The binder covers a largely helical surface of a bacterial protein-glutamate methylesterase/protein-glutamine glutaminase, where several arginines lie among small and aliphatic side chains. It is a 72-residue minibinder with two helices.

Target sequence: MIPKLRILIVDDTAVYRRILTEVVESVQPDAEVSACPSGRLALARLDQAPSDLVLLDAVMPDLSGLETLRLLRARHPDTSVIMISGTTSAAASSTLDALALGALEFVRKPEGADAEASRAELRDVLRPLLRHVQTRLNLRSPVTLPPIRRDPEPAPAAAPSAPAPPQPSRRQGPRPSRFDVVAIGVSTGGPNALAEVIPNLPADLGVPVLVVQHMPPFFTASLAEHLDKTSRLRVAEAVEGEPVLPNRVYIAPGGRHMTIRRMGGPEGPPIIGLNDNPPENSCRPSVDVLFRSVAAHFGGTILGVVMTGMGSDGCEGVRAMKRQGCHVLTQTEDTCVVYGMPMAVDEAGLSDEQVPLPRLAPRIAYLVGSGRSA

Starting binder: MSRRRFGFGSPAEDRADDAFDERELRDLREFLRTARPGDRPDIREEIRNLLEYIAAYRAEMARRARARRRRR

Co-folded model of the target and the binder:
Amino acid sequence: MIPKLRILIVDDTAVYRRILTEVVESVQPDAEVSACPSGRLALARLDQAPSDLVLLDAVMPDLSGLETLRLLRARHPDTSVIMISGTTSAAASSTLDALALGALEFVRKPEGADAEASRAELRDVLRPLLRHVQTRLNLRSPVTLPPIRRDPEPAPAAAPSAPAPPQPSRRQGPRPSRFDVVAIGVSTGGPNALAEVIPNLPADLGVPVLVVQHMPPFFTASLAEHLDKTSRLRVAEAVEGEPVLPNRVYIAPGGRHMTIRRMGGPEGPPIIGLNDNPPENSCRPSVDVLFRSVAAHFGGTILGVVMTGMGSDGCEGVRAMKRQGCHVLTQTEDTCVVYGMPMAVDEAGLSDEQVPLPRLAPRIAYLVGSGRSA
Amino acid sequence: MSRRRFGFGSPAEDRADDAFDERELRDLREFLRTARPGDRPDIREEIRNLLEYIAAYRAEMARRARARRRRR
């Protein structure tokens, strides 16, 4: 028997509490869903009966979503929190602060004139997040099923105490002599995953780092600011026409595709290109757009990294990079919030190494640094 | 503040929304009975706010129903 998710929705607006409840119940019909109009009542309710997941509005009167989150994390550290965020720059900043305090992810409020499209989008985003929270609950819950008997007696030594999942294998094939650029694609669960990777890269990495995180406008600026404060490398949202320099991290701006161009022709220095071409894989920025462009225009050997995220954006871009010579790391399933984007690459046979999240930064630094010492 | 106050749709959707508000009211009243004494004033305030919302919602439903009959 799988334990039922206990979900608390916290929003001061009755209409949004109804909409969020409807969406959650449509995605996870067996969940126990409650709603609460304020952060203070949410904390009081959680103290009486814990929840596995809280959907928390970022902006509320009296006790804000951020203040509520801080208290919630201190008093209920096993409860996952997803922030419900508007689209303003103030909402983006507050939401990124919440992610730094330990919120799992954020989703956009279901608003605007096309309410059914907004609800459909919210269902699609929440489904893999609820699956992730359910998986974590299943791992923490006491086993309520009878012991599984794989063999008839008298072979009790064949008890189903399976070993830990296989450790990710590191490929040790011939290494490229050097790397000239790191290109990273990430989506759902990405802000927290990037916060584990980017700050732990050395200040003298020696190459540029180009990042597509699927995020709306304003959120990518806030993400870059948060990463910059904690990183040894300079991290910034990319600007059209700026040079691509070693020891810099470039975050593609939400709402625009990021590419590489060459100033003054194919022998000129690489510069950032930004454009408003249509979304690819329903995404702008798209990882495929960046990866294809790096393969076509950067020159040299690429270290590609595909991390947690919903969908398959990045897979065709990795295919393009493979034609030009690259090494590709994918984040392991057990460390992903959503094993979608790395799964697409893995199943296509395009990953050279599957690396757990805590090992990504040291692995990147090692691969890049080995080339420099030659 | 500038949040949407009502979200009317078809008559069936409006009835479902009204039923949800009654469910939430019932849940708050049960919470009030089991809550610590220090939390009860806040819960009473939210019950009052929800009752005011429900009354306003039903008044607007009636207004919309009258407008539809006049347009037929």

All structures and binding changes here are computed by a model, not measured. Every mutation is in the binder, and each mutant is made from and compared with the working design, the best one so far.

Problem: What does L28→M + F31→Y, both in the first helix, do to the starting binder?

Solution: The mutant is predicted to bind much more weakly and is discarded. F31 lies against the target's A44, R45 and Q48, while L28 only grazes its L41 and R45. The mutant cannot be placed reliably, so its contacts are unknown. The site may not accommodate tyrosine's added hydroxyl, but the methionine could also be responsible.

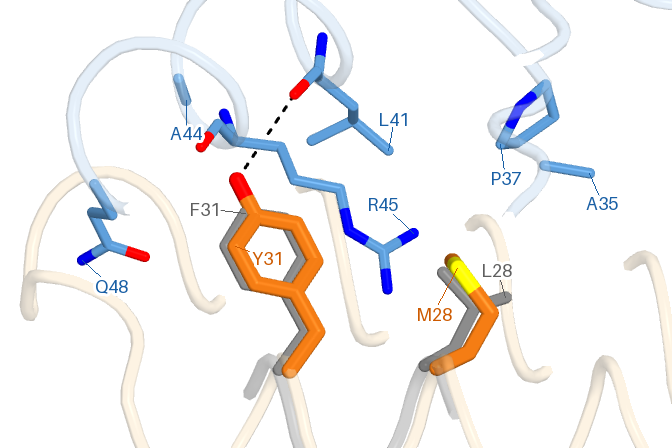
F31→Y + L28→M, with old side chains gray, new ones orange and target residues, including L41, A44, R45 and Q48, blue. Here and below, any dashes link polar atoms that lie close in one sampled model; only those that persist from model to model count as bonds in the text.

Problem: How does R5→D + D17→H, in a loop and the first helix respectively, change binding?

Solution: Predicted affinity is higher, and this becomes the working design. Position 5 brushes target V15 before and after. H17 rests against target R18 as the aspartate does, but without the salt bridge. These contacts do not explain the gain, though they suggest that this bridge is dispensable.

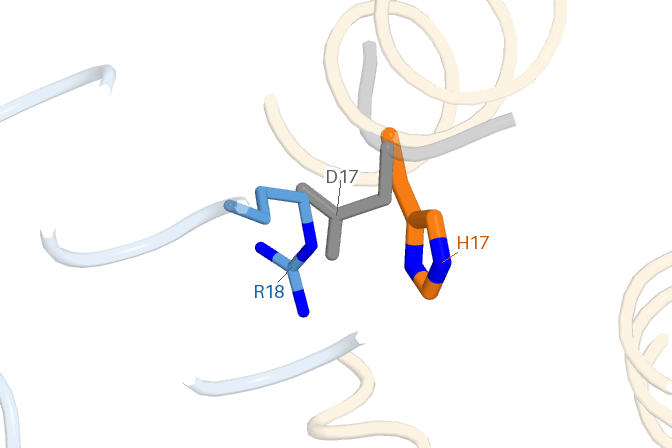
D17→H beside target R18.

Problem: What follows from R23→K + T34→H in the first helix?

Solution: Predicted affinity is lower, so neither mutation is kept. R23 forms a salt bridge with target E25 and a hydrogen bond to the backbone of target V33. Lysine keeps only the latter, perhaps because its single amino group cannot span both partners as arginine's broad tip does. H34 also loses threonine's hydrogen bond to target Q48, so either change could matter.

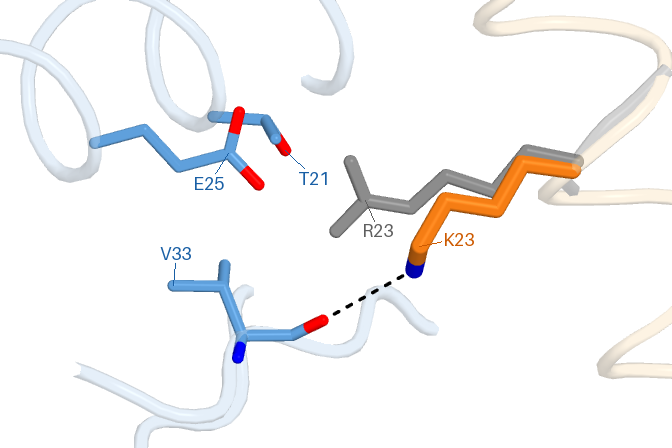
R23→K with target T21, E25 and V33.

Problem: How does the binder fare with E24→L + R36→K, in the first helix and the following loop?

Solution: It is predicted to bind far more weakly, and the working design stands. E24 lies along target R17 and pairs with its charge, whereas leucine only skims the target's R17 and A35. K36 gives up a marginal contact with target D47. The lost salt bridge is the likelier cause, and a new hydrogen bond from binder H17 to target R18 does not compensate.

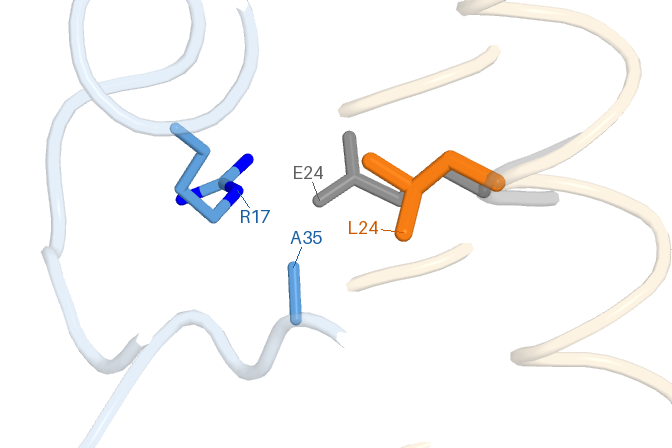
E24→L near target R17 and A35.

Problem: What happens with an amide in each helix, D21→N + L50→Q?

Solution: This mutant is predicted to bind more tightly, and both mutations carry forward. Neither D21 nor N21 holds a steady contact here. Q50 lightly touches target R17, where leucine has no lasting contact, and binder H17 now also meets target V15. A subtle repositioning may be helping, but neither mutation can be credited alone.

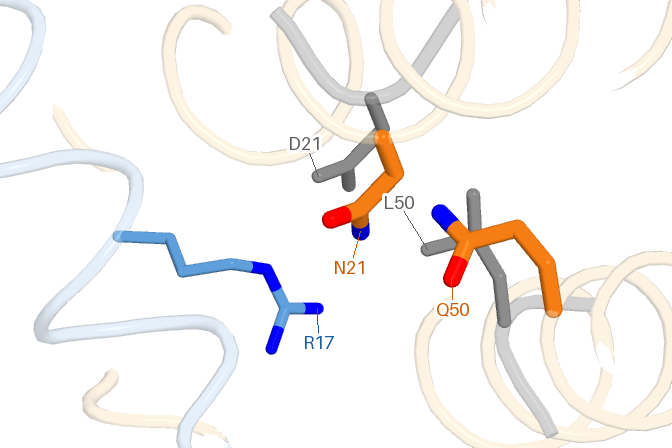
L50→Q + D21→N with target R17.

Problem: What is the effect of R23→K + E24→S, neighbours in the first helix?

Solution: Predicted affinity is lower, and the pair is dropped. Neither new side chain engages the target steadily. The salt bridges to its E25 and R17 disappear, as does the hydrogen bond to its V33 backbone. Serine is probably too short to replace glutamate, and it lacks the charge.

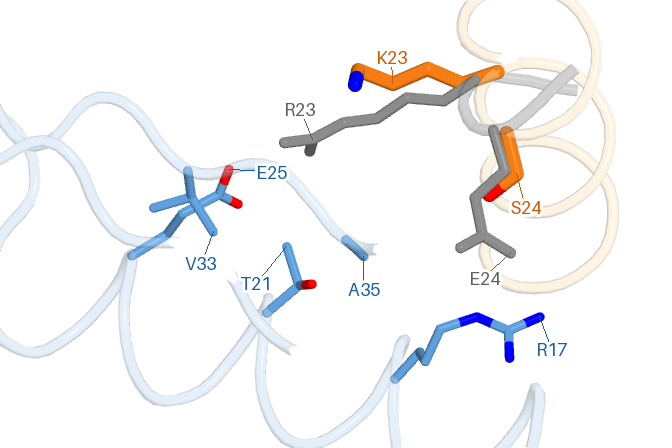
R23→K + E24→S facing target R17, T21, E25, V33 and A35.

Problem: Where does S2→N + F20→S, in the opening loop and first helix, leave the design?

Solution: It is predicted to bind more weakly, so the working design stays. The F20 ring covers the target's R17, R18 and T21, while serine reaches only R18. Arginine offers a long, partly nonpolar surface that plausibly suits an aromatic ring. However, N2 also loses a hydrogen bond to target D12, which may contribute.

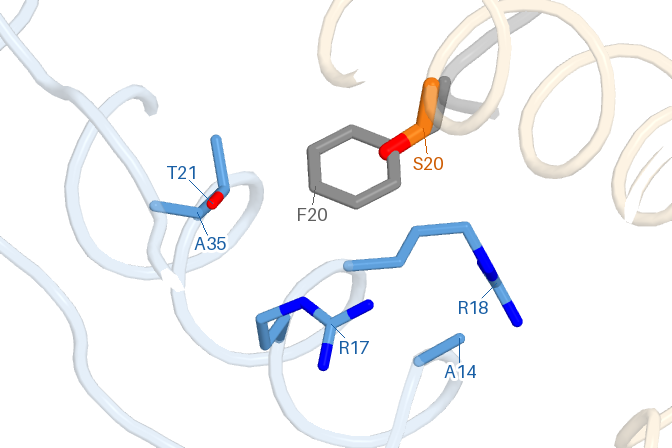
F20→S among target A14, R17, R18, T21 and A35.

Problem: Does E24→W + Q50→E, removing a glutamate from the first helix and adding one to the second, alter binding?

Solution: Yes, predicted affinity is lower, and the mutant is set aside. Tryptophan settles against target A35, giving up the packing and salt bridge with target R17. E50 only grazes that arginine, so the relocated charge appears to be no substitute. Binder H17 also loses its contact with target V15.

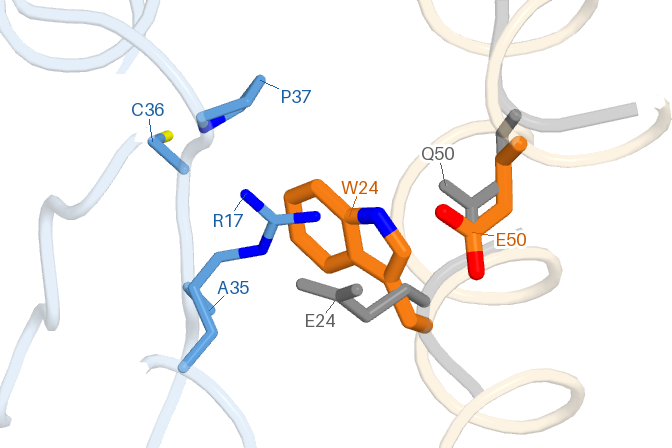
E24→W + Q50→E with target R17, A35, C36 and P37.

Problem: What comes of G38→E + D42→L, early in the second helix?

Solution: The mutant is predicted to bind more tightly and becomes the working design. Position 38 has no stable target contact in either form. Where D42 hardly reaches the target's R40 and L41, leucine nestles against both, and binder F31 now meets L41 too. A larger nonpolar cluster is a reasonable explanation, although L42 is not tested alone.

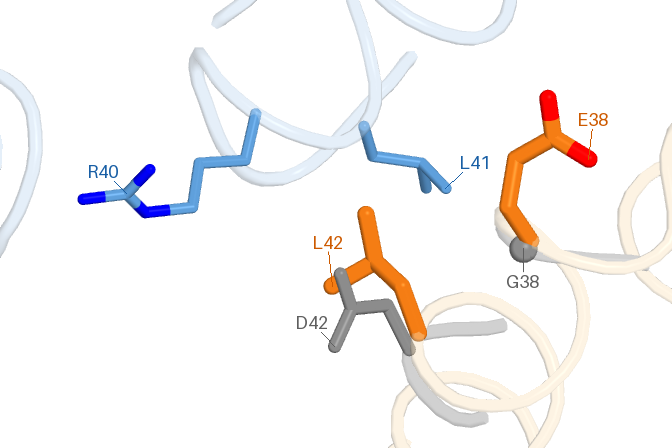
D42→L + G38→E with target R40 and L41.

Problem: What if one side chain in each helix is shortened, with E13→D + I43→V?

Solution: Predicted affinity is about the same, and the mutant is not adopted. D13 gains a salt bridge to target R18 that E13 lacks, while position 43 still just brushes target L41. Around target Q48, binder T34 swaps its hydrogen bond for a backbone one, and binder R36 adds packing and a backbone hydrogen bond. Extra contacts need not raise predicted affinity.

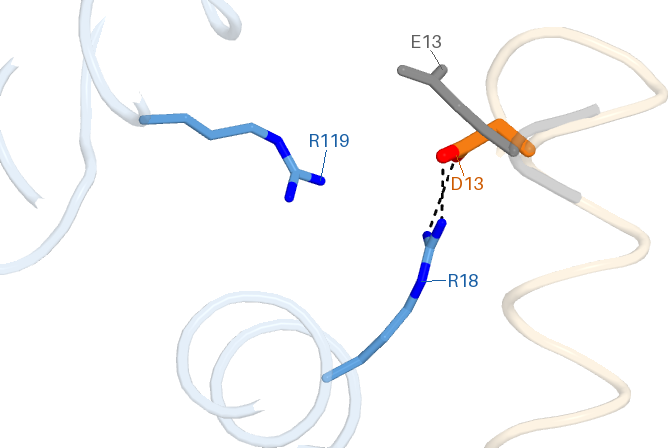
E13→D with target R18 and R119.

Problem: How do two histidines in the first helix, E24→H + F31→H, perform?

Solution: Predicted affinity is far lower, and neither is retained. H24 rests on target A35 instead of pairing with target R17. The smaller, more polar H31 keeps the target's L41 and R45 but loses A44 and Q48. Both losses may count, and new polar contacts elsewhere, including a salt bridge from binder D27 to target R45, do not offset them.

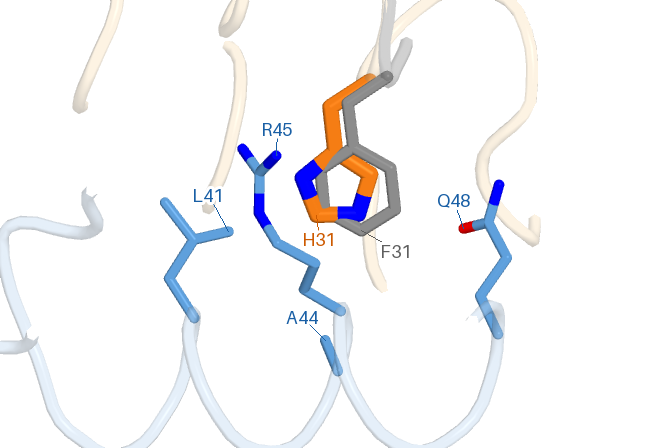
F31→H with target L41, A44, R45 and Q48.

Problem: What does a valine in each helix, T34→V + I43→V, do?

Solution: Predicted binding is essentially unchanged, so the working design remains. Valine lacks threonine's hydroxyl, yet position 34 still reaches target Q48 through a backbone hydrogen bond. V43, like isoleucine, only skims target L41. Both positions seem to tolerate these similar shapes.

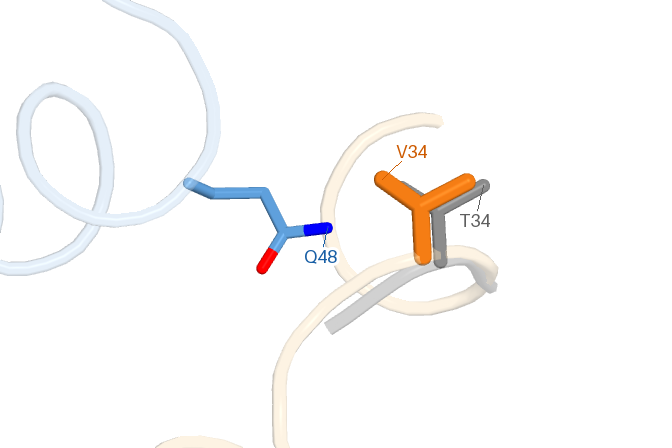
T34→V beside target Q48.

Problem: How does the design respond to A16→W + H17→L, adjacent in the first helix?

Solution: It is predicted to bind more weakly, and both mutations are left behind. Tryptophan spreads over the target's R18, T21 and E22, where alanine only grazes R18. L17 keeps target R18 but loses target V15. That loss may outweigh the added surface, or the bulky tryptophan may carry its own cost.

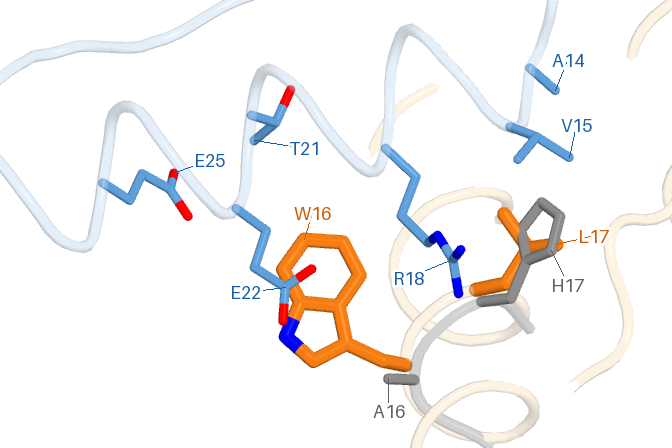
H17→L + A16→W with target residues including V15, R18, T21 and E22.

The best design overall carries R5→D + D17→H + D21→N + G38→E + D42→L + L50→Q. It is predicted to bind much more tightly than the start, with a confidently modelled interface.

Final binder: MSRRDFGFGSPAEDRAHDAFNERELRDLREFLRTARPEDRPLIREEIRNQLEYIAAYRAEMARRARARRRRR

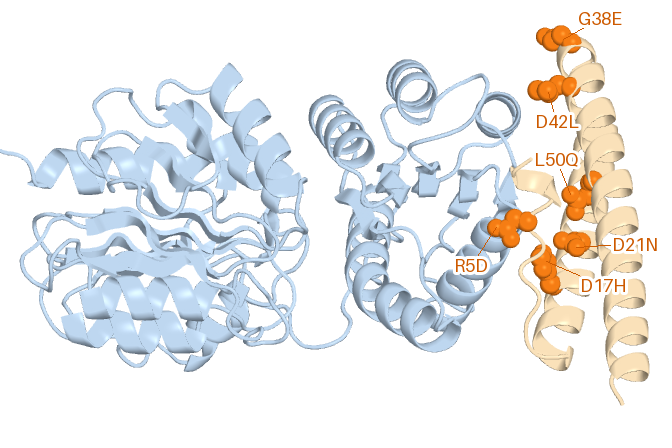
The final complex, with the target pale blue, the binder pale orange and side chains that differ from the start as orange spheres.

The predictions favor a binder that combines well-placed charges with nonpolar packing, though paired mutations leave each residue's role an inference. Along the first helix, that means an aromatic F20 across the target's R17, R18 and T21, an acidic E24 paired with its R17, an arginine at 23 spanning its E25 and V33, and H17 against its V15 and R18. Around target L41, they favor the hydrophobic F31 and L42. The binder's T34, D39, E46 and Y53 complete the interface, but of these only T34 is varied.

The changes to avoid are those seen in mutants with lower predicted affinity: an uncharged residue at 24, lysine at 23, a small polar residue at 20 and a more polar ring at 31. An additional salt bridge to target R18 shows no predicted benefit, so where a charge sits appears to matter more than how many pairs form.